The target is an archaeal protein containing a MarR-type helix-turn-helix domain. The site of interest combines a lysine-rich loop with a neighboring helical surface.

Target sequence: MLEAVIGILGRSVFPEDKLRDMVTKYKKNPEQYVRGYNLCDGEHAVIDIAKEIGVAGPTLSPILTDWKDRGIIYEVTKTGGKFYRKLYKLEEKHREQSNEDKVPKPTPTSESALAEQPEKTPSIDN

The binder is a nanobody, starting from: QVQLQESGGGLVQAGGSLRLSCAASGTTVSTNNMGWYRQAPGKEREFVAAIGRDGYILYADSVKGRFTISRDNAKNTVYLQMNSLKPEDTAVYYCAVSRSRYQLYEGYDYWGQGTQVTVSS

Here is the predicted structure of the unmutated complex.
Amino acid sequence: MLEAVIGILGRSVFPEDKLRDMVTKYKKNPEQYVRGYNLCDGEHAVIDIAKEIGVAGPTLSPILTDWKDRGIIYEVTKTGGKFYRKLYKLEEKHREQSNEDKVPKPTPTSESALAEQPEKTPSIDN
Amino acid sequence: QVQLQESGGGLVQAGGSLRLSCAASGTTVSTNNMGWYRQAPGKEREFVAAIGRDGYILYADSVKGRFTISRDNAKNTVYLQMNSLKPEDTAVYYCAVSRSRYQLYEGYDYWGQGTQVTVSS
């Protein structure tokens, strides 16, 4: 009910071309972020969305906050984390390269931090 | 040859303010994406703020509302105004530039040497 009203108003304020531009601006792989936007359904946590679209959680978190502050998603109150809901679904283009493999070639540079890659990347040579 | 020089760091008490500057040479701040990152001891470098070539601005959650990124194209310089500083803001702050028109949130190519910010309780 509330979602339907938000979707109608969202299309009035942010027509699809405009919303798509805001979602994909400054993104090397814009289709990943269109899919990420559509995963904002109030049921996916930030880390789950990041995993699905193949980006690091710390990269995605400020992007989602920015989208919220610009009015193209809204926060849903739920126990257990931050959840966001889109205004309406964007049409997805066909992907030539699915982003189900989120980490095909991690940059190996990660120095040792706490989470310093104690596991090696699952290398090709194995 | 792209070079970035940060300045303006120092010691400040909690609640205080600092303004960091990043002077660029070998590149133009108005035609590139510029970012600020920070790294506390023992932690990974983390995103703070960025300003895109068209003026689009993004902040990390932890600094939004307290920090302001801006640029002065005539001086080829990017600024980070840091207000309401907390001890958790203590870190080395790095300026970075990306020459890619498609990347604001990551993928920065050139980095400065960093300037230390220390916030005492």

Residues are numbered sequentially along each chain, not by an antibody scheme. All structures and binding effects here are computed, and none has been tested experimentally. Each candidate is compared with the reference, the best design so far. Initially that is the starting nanobody, which has no reliably modeled position on the target.

## Aspartate at 56

What is the net effect on binding of changing tyrosine 56 to aspartate in CDR2?

Result: A predicted net loss. An aromatic ring gives way to a short, charged side chain, but neither design docks convincingly, so contacts cannot tell us why.

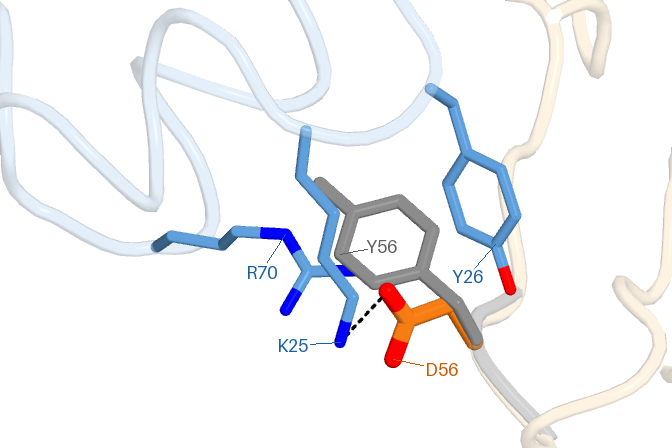
Tyrosine 56 (gray) to aspartate (orange), with target Lys25, Tyr26 and Arg70 (blue) and the old binder overlaid on the new pose. The close-ups each come from a single predicted structure, whose polar contacts are dashed; the text goes by what most predictions agree on, which may be fewer bonds.

## Glutamate at 54

Is aspartate 54 to glutamate, also in CDR2, harmful or helpful to the complex?

Result: Harmful, by prediction. The charge stays and the side chain lengthens by one carbon. Without a dependable pose for either design, the cause remains open.

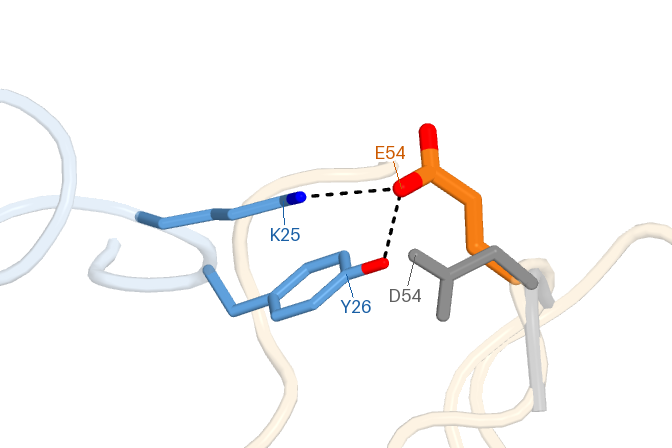
Aspartate 54 to glutamate, overlaid on the new pose beside target Lys25 and Tyr26.

## Asparagine at 56

For binding, is tyrosine 56 to asparagine an upgrade or a downgrade?

Result: A predicted downgrade. Again there are no trustworthy contacts. Since neutral asparagine also loses, charge alone probably does not explain the aspartate result.

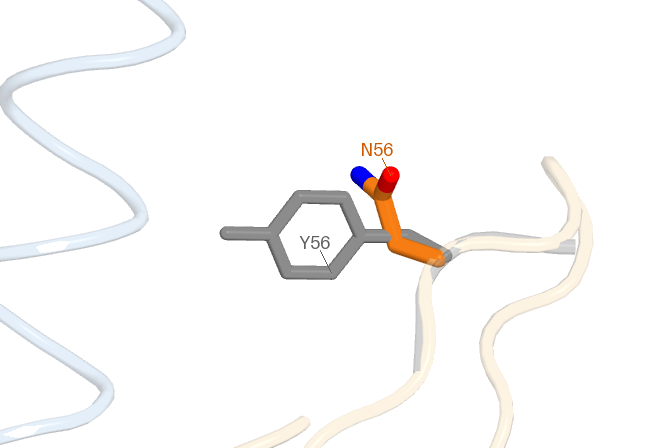
Tyrosine 56 to asparagine, overlaid on the new pose, with no target residue close enough to draw.

## Glutamine at 105

Assume we change tyrosine 105 to glutamine in CDR3. Is binding predicted to drop?

Result: No, it is predicted to rise sharply. A well-defined complex emerges, in which Gln105 rests against target Thr59 and hydrogen-bonds to its backbone. A flexible amide plausibly fits this helical surface better than a bulky ring. This candidate becomes the reference.

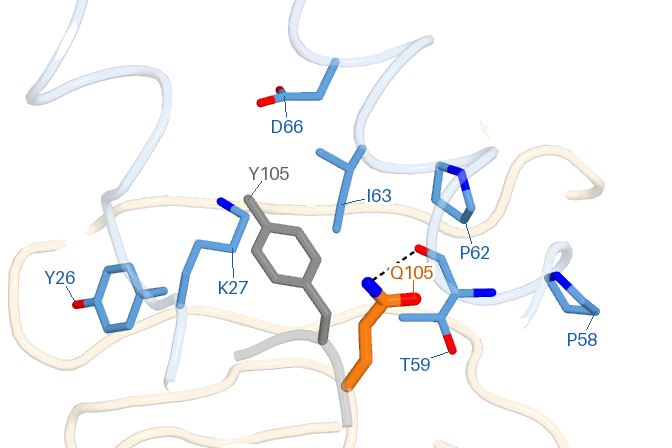
Tyrosine 105 to glutamine, with target residues including Pro58, Thr59 and Pro62.

## Lysine at 52

What is the net effect of changing glycine 52 to lysine in CDR2?

Result: A large predicted loss. Gly52 only grazes target Tyr26, and with lysine the binder's placement becomes uncertain. There may be little room for a long side chain, especially a positive one near the target's lysines.

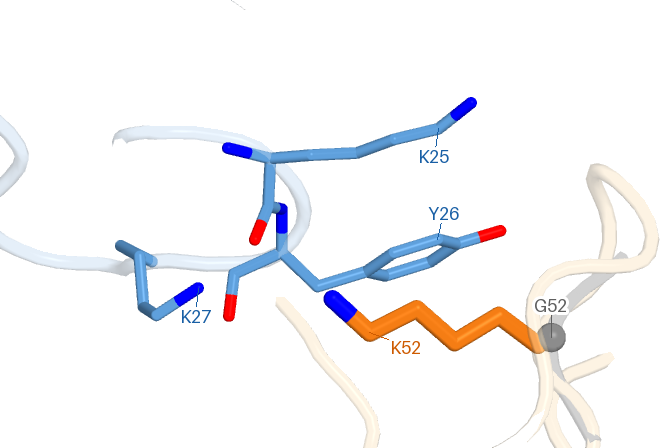
Glycine 52 to lysine, overlaid on the earlier pose beside target Lys25, Tyr26 and Lys27.

## Phenylalanine at 56

Does tyrosine 56 to phenylalanine harm or help the complex?

Result: It is predicted to do great harm. Tyr56 lies against target Lys25, Tyr26 and Arg70 and hydrogen-bonds to target Asp66. Phenylalanine keeps the Tyr26 and Arg70 contacts but loses the others. Only the hydroxyl is removed, which suggests its bond to Asp66 matters considerably.

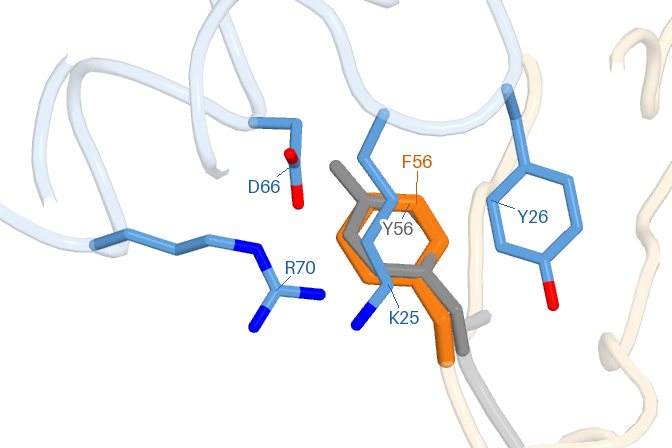
Tyrosine 56 to phenylalanine, with target Lys25, Tyr26, Asp66 and Arg70.

## Lysine at 103

Is glutamine 103 to lysine, in CDR3, an upgrade or a downgrade?

Result: A steep predicted downgrade. Gln103 brushes target Tyr26 and Lys28. The new lysine presses against Lys28, bringing like charges together, while binder Leu58 loses its contact with target Pro62. Repulsion is a likely cause.

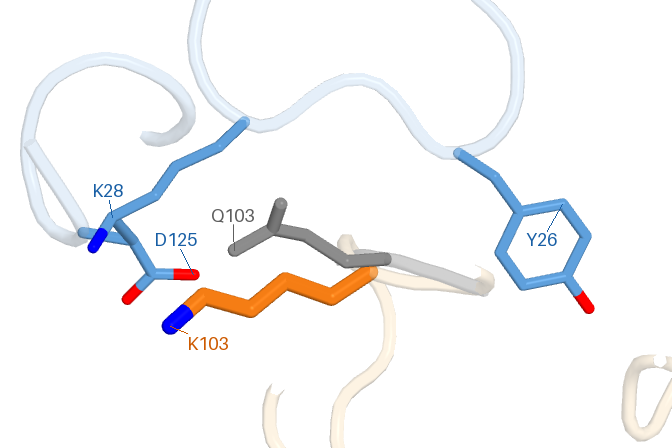
Glutamine 103 to lysine, overlaid on the new pose beside target Tyr26, Lys28 and Asp125.

## Tryptophan at 56, phenylalanine at 58

Suppose we change tyrosine 56 to tryptophan and leucine 58 to phenylalanine. Is binding predicted to drop?

Result: Yes, a large drop is predicted. In the reference, Tyr56 spans the target's loop and helix, while Leu58 nestles against target Pro62, Ile63 and Asp66. The candidate has no credible pose. Larger rings may crowd this surface, and tryptophan lacks the hydroxyl, but we cannot separate the two mutations.

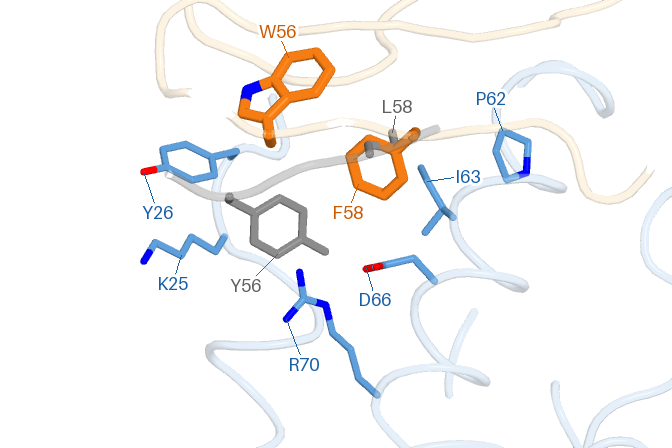
Tyrosine 56 to tryptophan and leucine 58 to phenylalanine, with target residues including Tyr26, Pro62 and Asp66.

## Glutamine at 102, histidine at 105

What is the net effect of combining tyrosine 102 to glutamine with glutamine 105 to histidine in CDR3?

Result: A large net loss in predicted binding. Tyr102 makes backbone-to-backbone hydrogen bonds with target Lys27 and Lys28 and leans on the latter, while Gln105 bonds to target Thr59. Afterward, the docking is unreliable. Histidine may not reproduce glutamine's reach, though either mutation could be responsible.

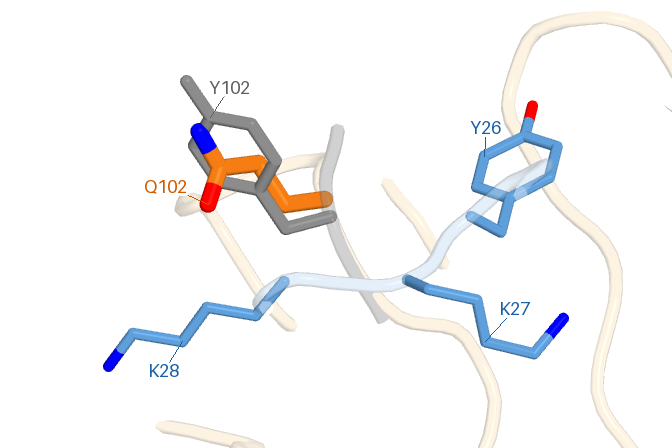
Tyrosine 102 to glutamine, with target Tyr26, Lys27 and Lys28.

## Leucine at 33

Is asparagine 33 to leucine, in CDR1, harmful or helpful?

Result: Very harmful, according to the prediction. Asn33 sits against target Tyr26. Leucine might seem a natural partner for that ring, yet no clear binding arrangement survives. The compact shape or polarity of asparagine may matter more than added hydrophobicity.

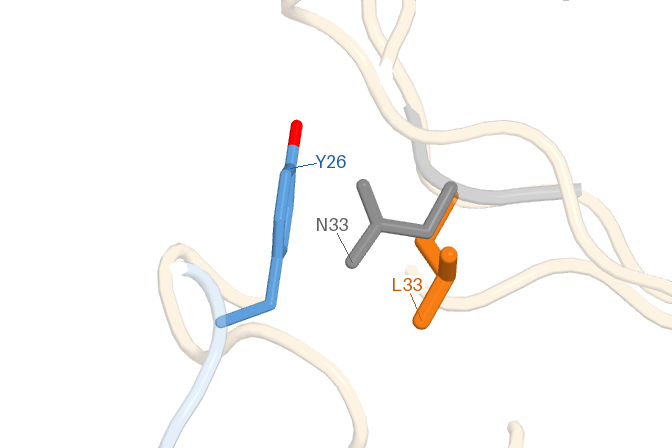
Asparagine 33 to leucine, overlaid on the earlier pose beside target Tyr26.

## Threonine at 103

For binding, is glutamine 103 to threonine an upgrade or a downgrade?

Result: A predicted upgrade. Where glutamine only skims target Tyr26 and Lys28, threonine settles against Lys28, and the pose shifts. A short, neutral side chain plausibly gains this contact without the repulsion lysine brings. The reference now carries Thr103 and Gln105.

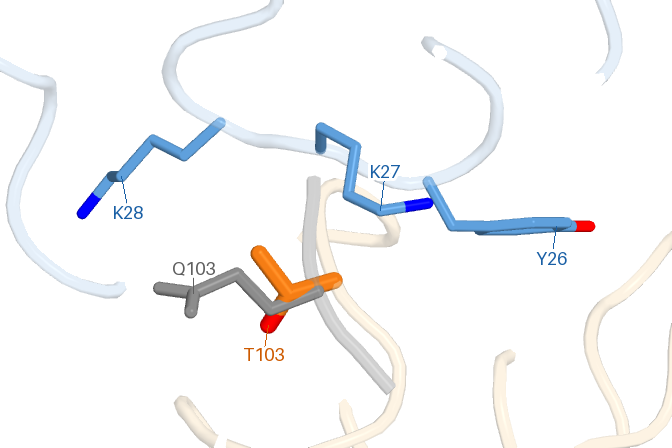
Glutamine 103 to threonine, overlaid on the new pose beside target Tyr26, Lys27 and Lys28.

## Phenylalanine at 104

Assume we change leucine 104 to phenylalanine in CDR3. Is binding predicted to drop?

Result: Yes, it is predicted to fall sharply. Leu104 lies against target Tyr26, and with phenylalanine the binder cannot be placed reliably. The larger, rigid ring probably fits poorly among the residues surrounding that tyrosine.

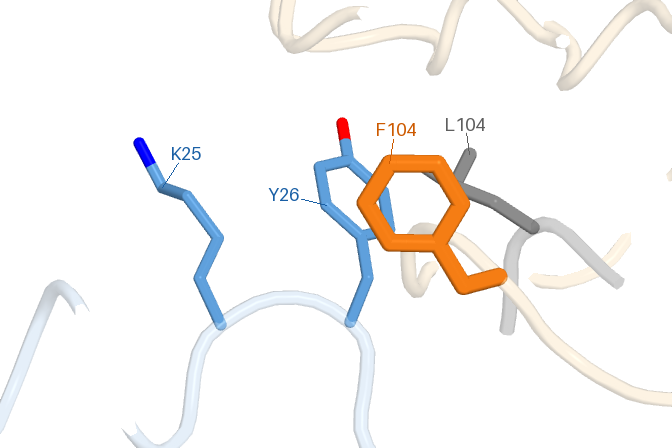
Leucine 104 to phenylalanine, overlaid on the earlier pose beside target Lys25 and Tyr26.

## Arginine at 59

What net effect does tyrosine 59 to arginine, in CDR2, have on binding?

Result: A predicted net loss. Both side chains make only glancing contact with target Pro62. The pose moves, but the local contacts do not explain the decline.

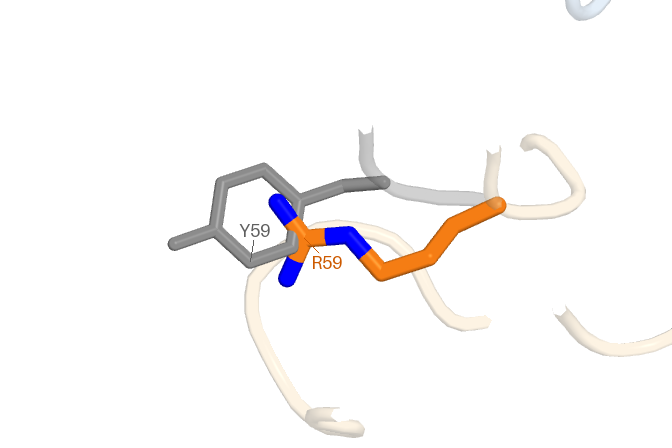
Tyrosine 59 to arginine, with no target residue near enough to draw.

## Tyrosine at 54

Is aspartate 54 to tyrosine harmful or helpful to the complex?

Result: It is predicted to be very harmful. Asp54 forms a salt bridge with target Lys25 and holds target Tyr26 through hydrogen bonds and packing. Tyrosine removes the charge, adds bulk and leaves the pose uncertain. Since glutamate also loses, albeit in the starting design, length probably matters alongside charge.

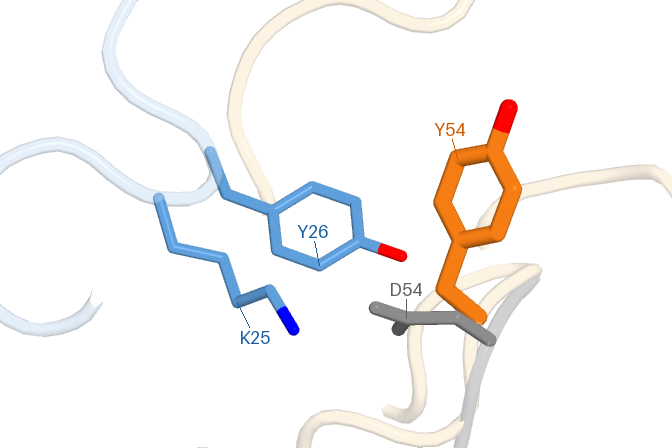
Aspartate 54 to tyrosine, overlaid on the earlier pose beside target Lys25 and Tyr26.

## Threonine at 57, asparagine at 102

Is isoleucine 57 to threonine in CDR2, together with tyrosine 102 to asparagine, an upgrade or a downgrade?

Result: A predicted upgrade. Position 57 keeps its backbone hydrogen bond to target Arg70. Position 102 trades a backbone hydrogen bond with target Lys27 for packing against target Tyr26, and the pose shifts. That packing may help, but neither mutation is tested alone. Both carry forward.

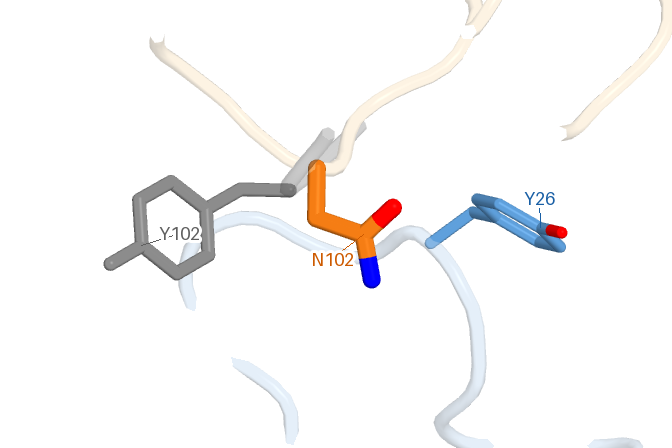
Tyrosine 102 to asparagine, overlaid on the new pose beside target Tyr26.

## What the target wants

The best design combines Thr57, Asn102, Thr103 and Gln105. It has a confidently modeled interface and is predicted to bind far better than the start.

Final sequence: QVQLQESGGGLVQAGGSLRLSCAASGTTVSTNNMGWYRQAPGKEREFVAAIGRDGYTLYADSVKGRFTISRDNAKNTVYLQMNSLKPEDTAVYYCAVSRSRNTLQEGYDYWGQGTQVTVSS

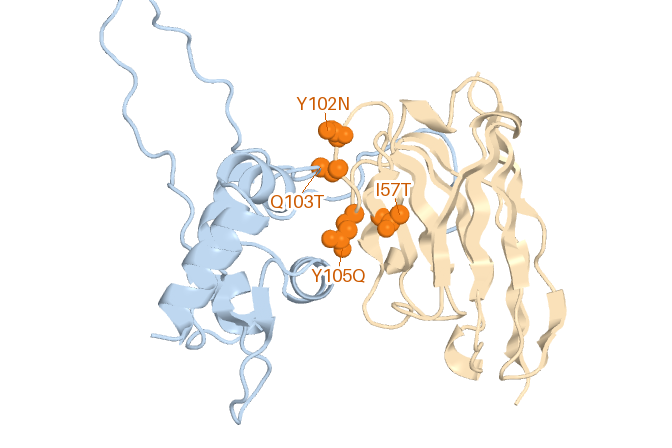
The final complex, with the target pale blue, the binder pale orange and the mutated side chains as orange spheres.

At the target's loop, the predictions favor surrounding Tyr26 with binder Asn33, Asp54, Tyr56, Asn102 and Leu104, supported by a backbone hydrogen bond from Arg53. They prefer a compact amide at 33, a short acid at 54 facing target Lys25, leucine over a ring at 104, and a small neutral residue at 103 beside target Lys28.

Along the helix, they favor tyrosine at 56, with its hydroxyl reaching target Asp66, and glutamine at 105, bonding to the backbone of target Thr59. Binder Leu58 supplies packing, and Thr57 contributes through its backbone. In the framework, Asp61 hydrogen-bonds to target Ser61 and Thr65, while Lys64 pairs with target Asp66 and Asp69, though no candidate tests either position.

The predictions disfavor positive charge near the target's lysines, loss of the hydroxyl at 56, and extra bulk at 52, 54 or 104. They favor close-fitting side chains that pack around target Tyr26 while keeping their polar partners within reach.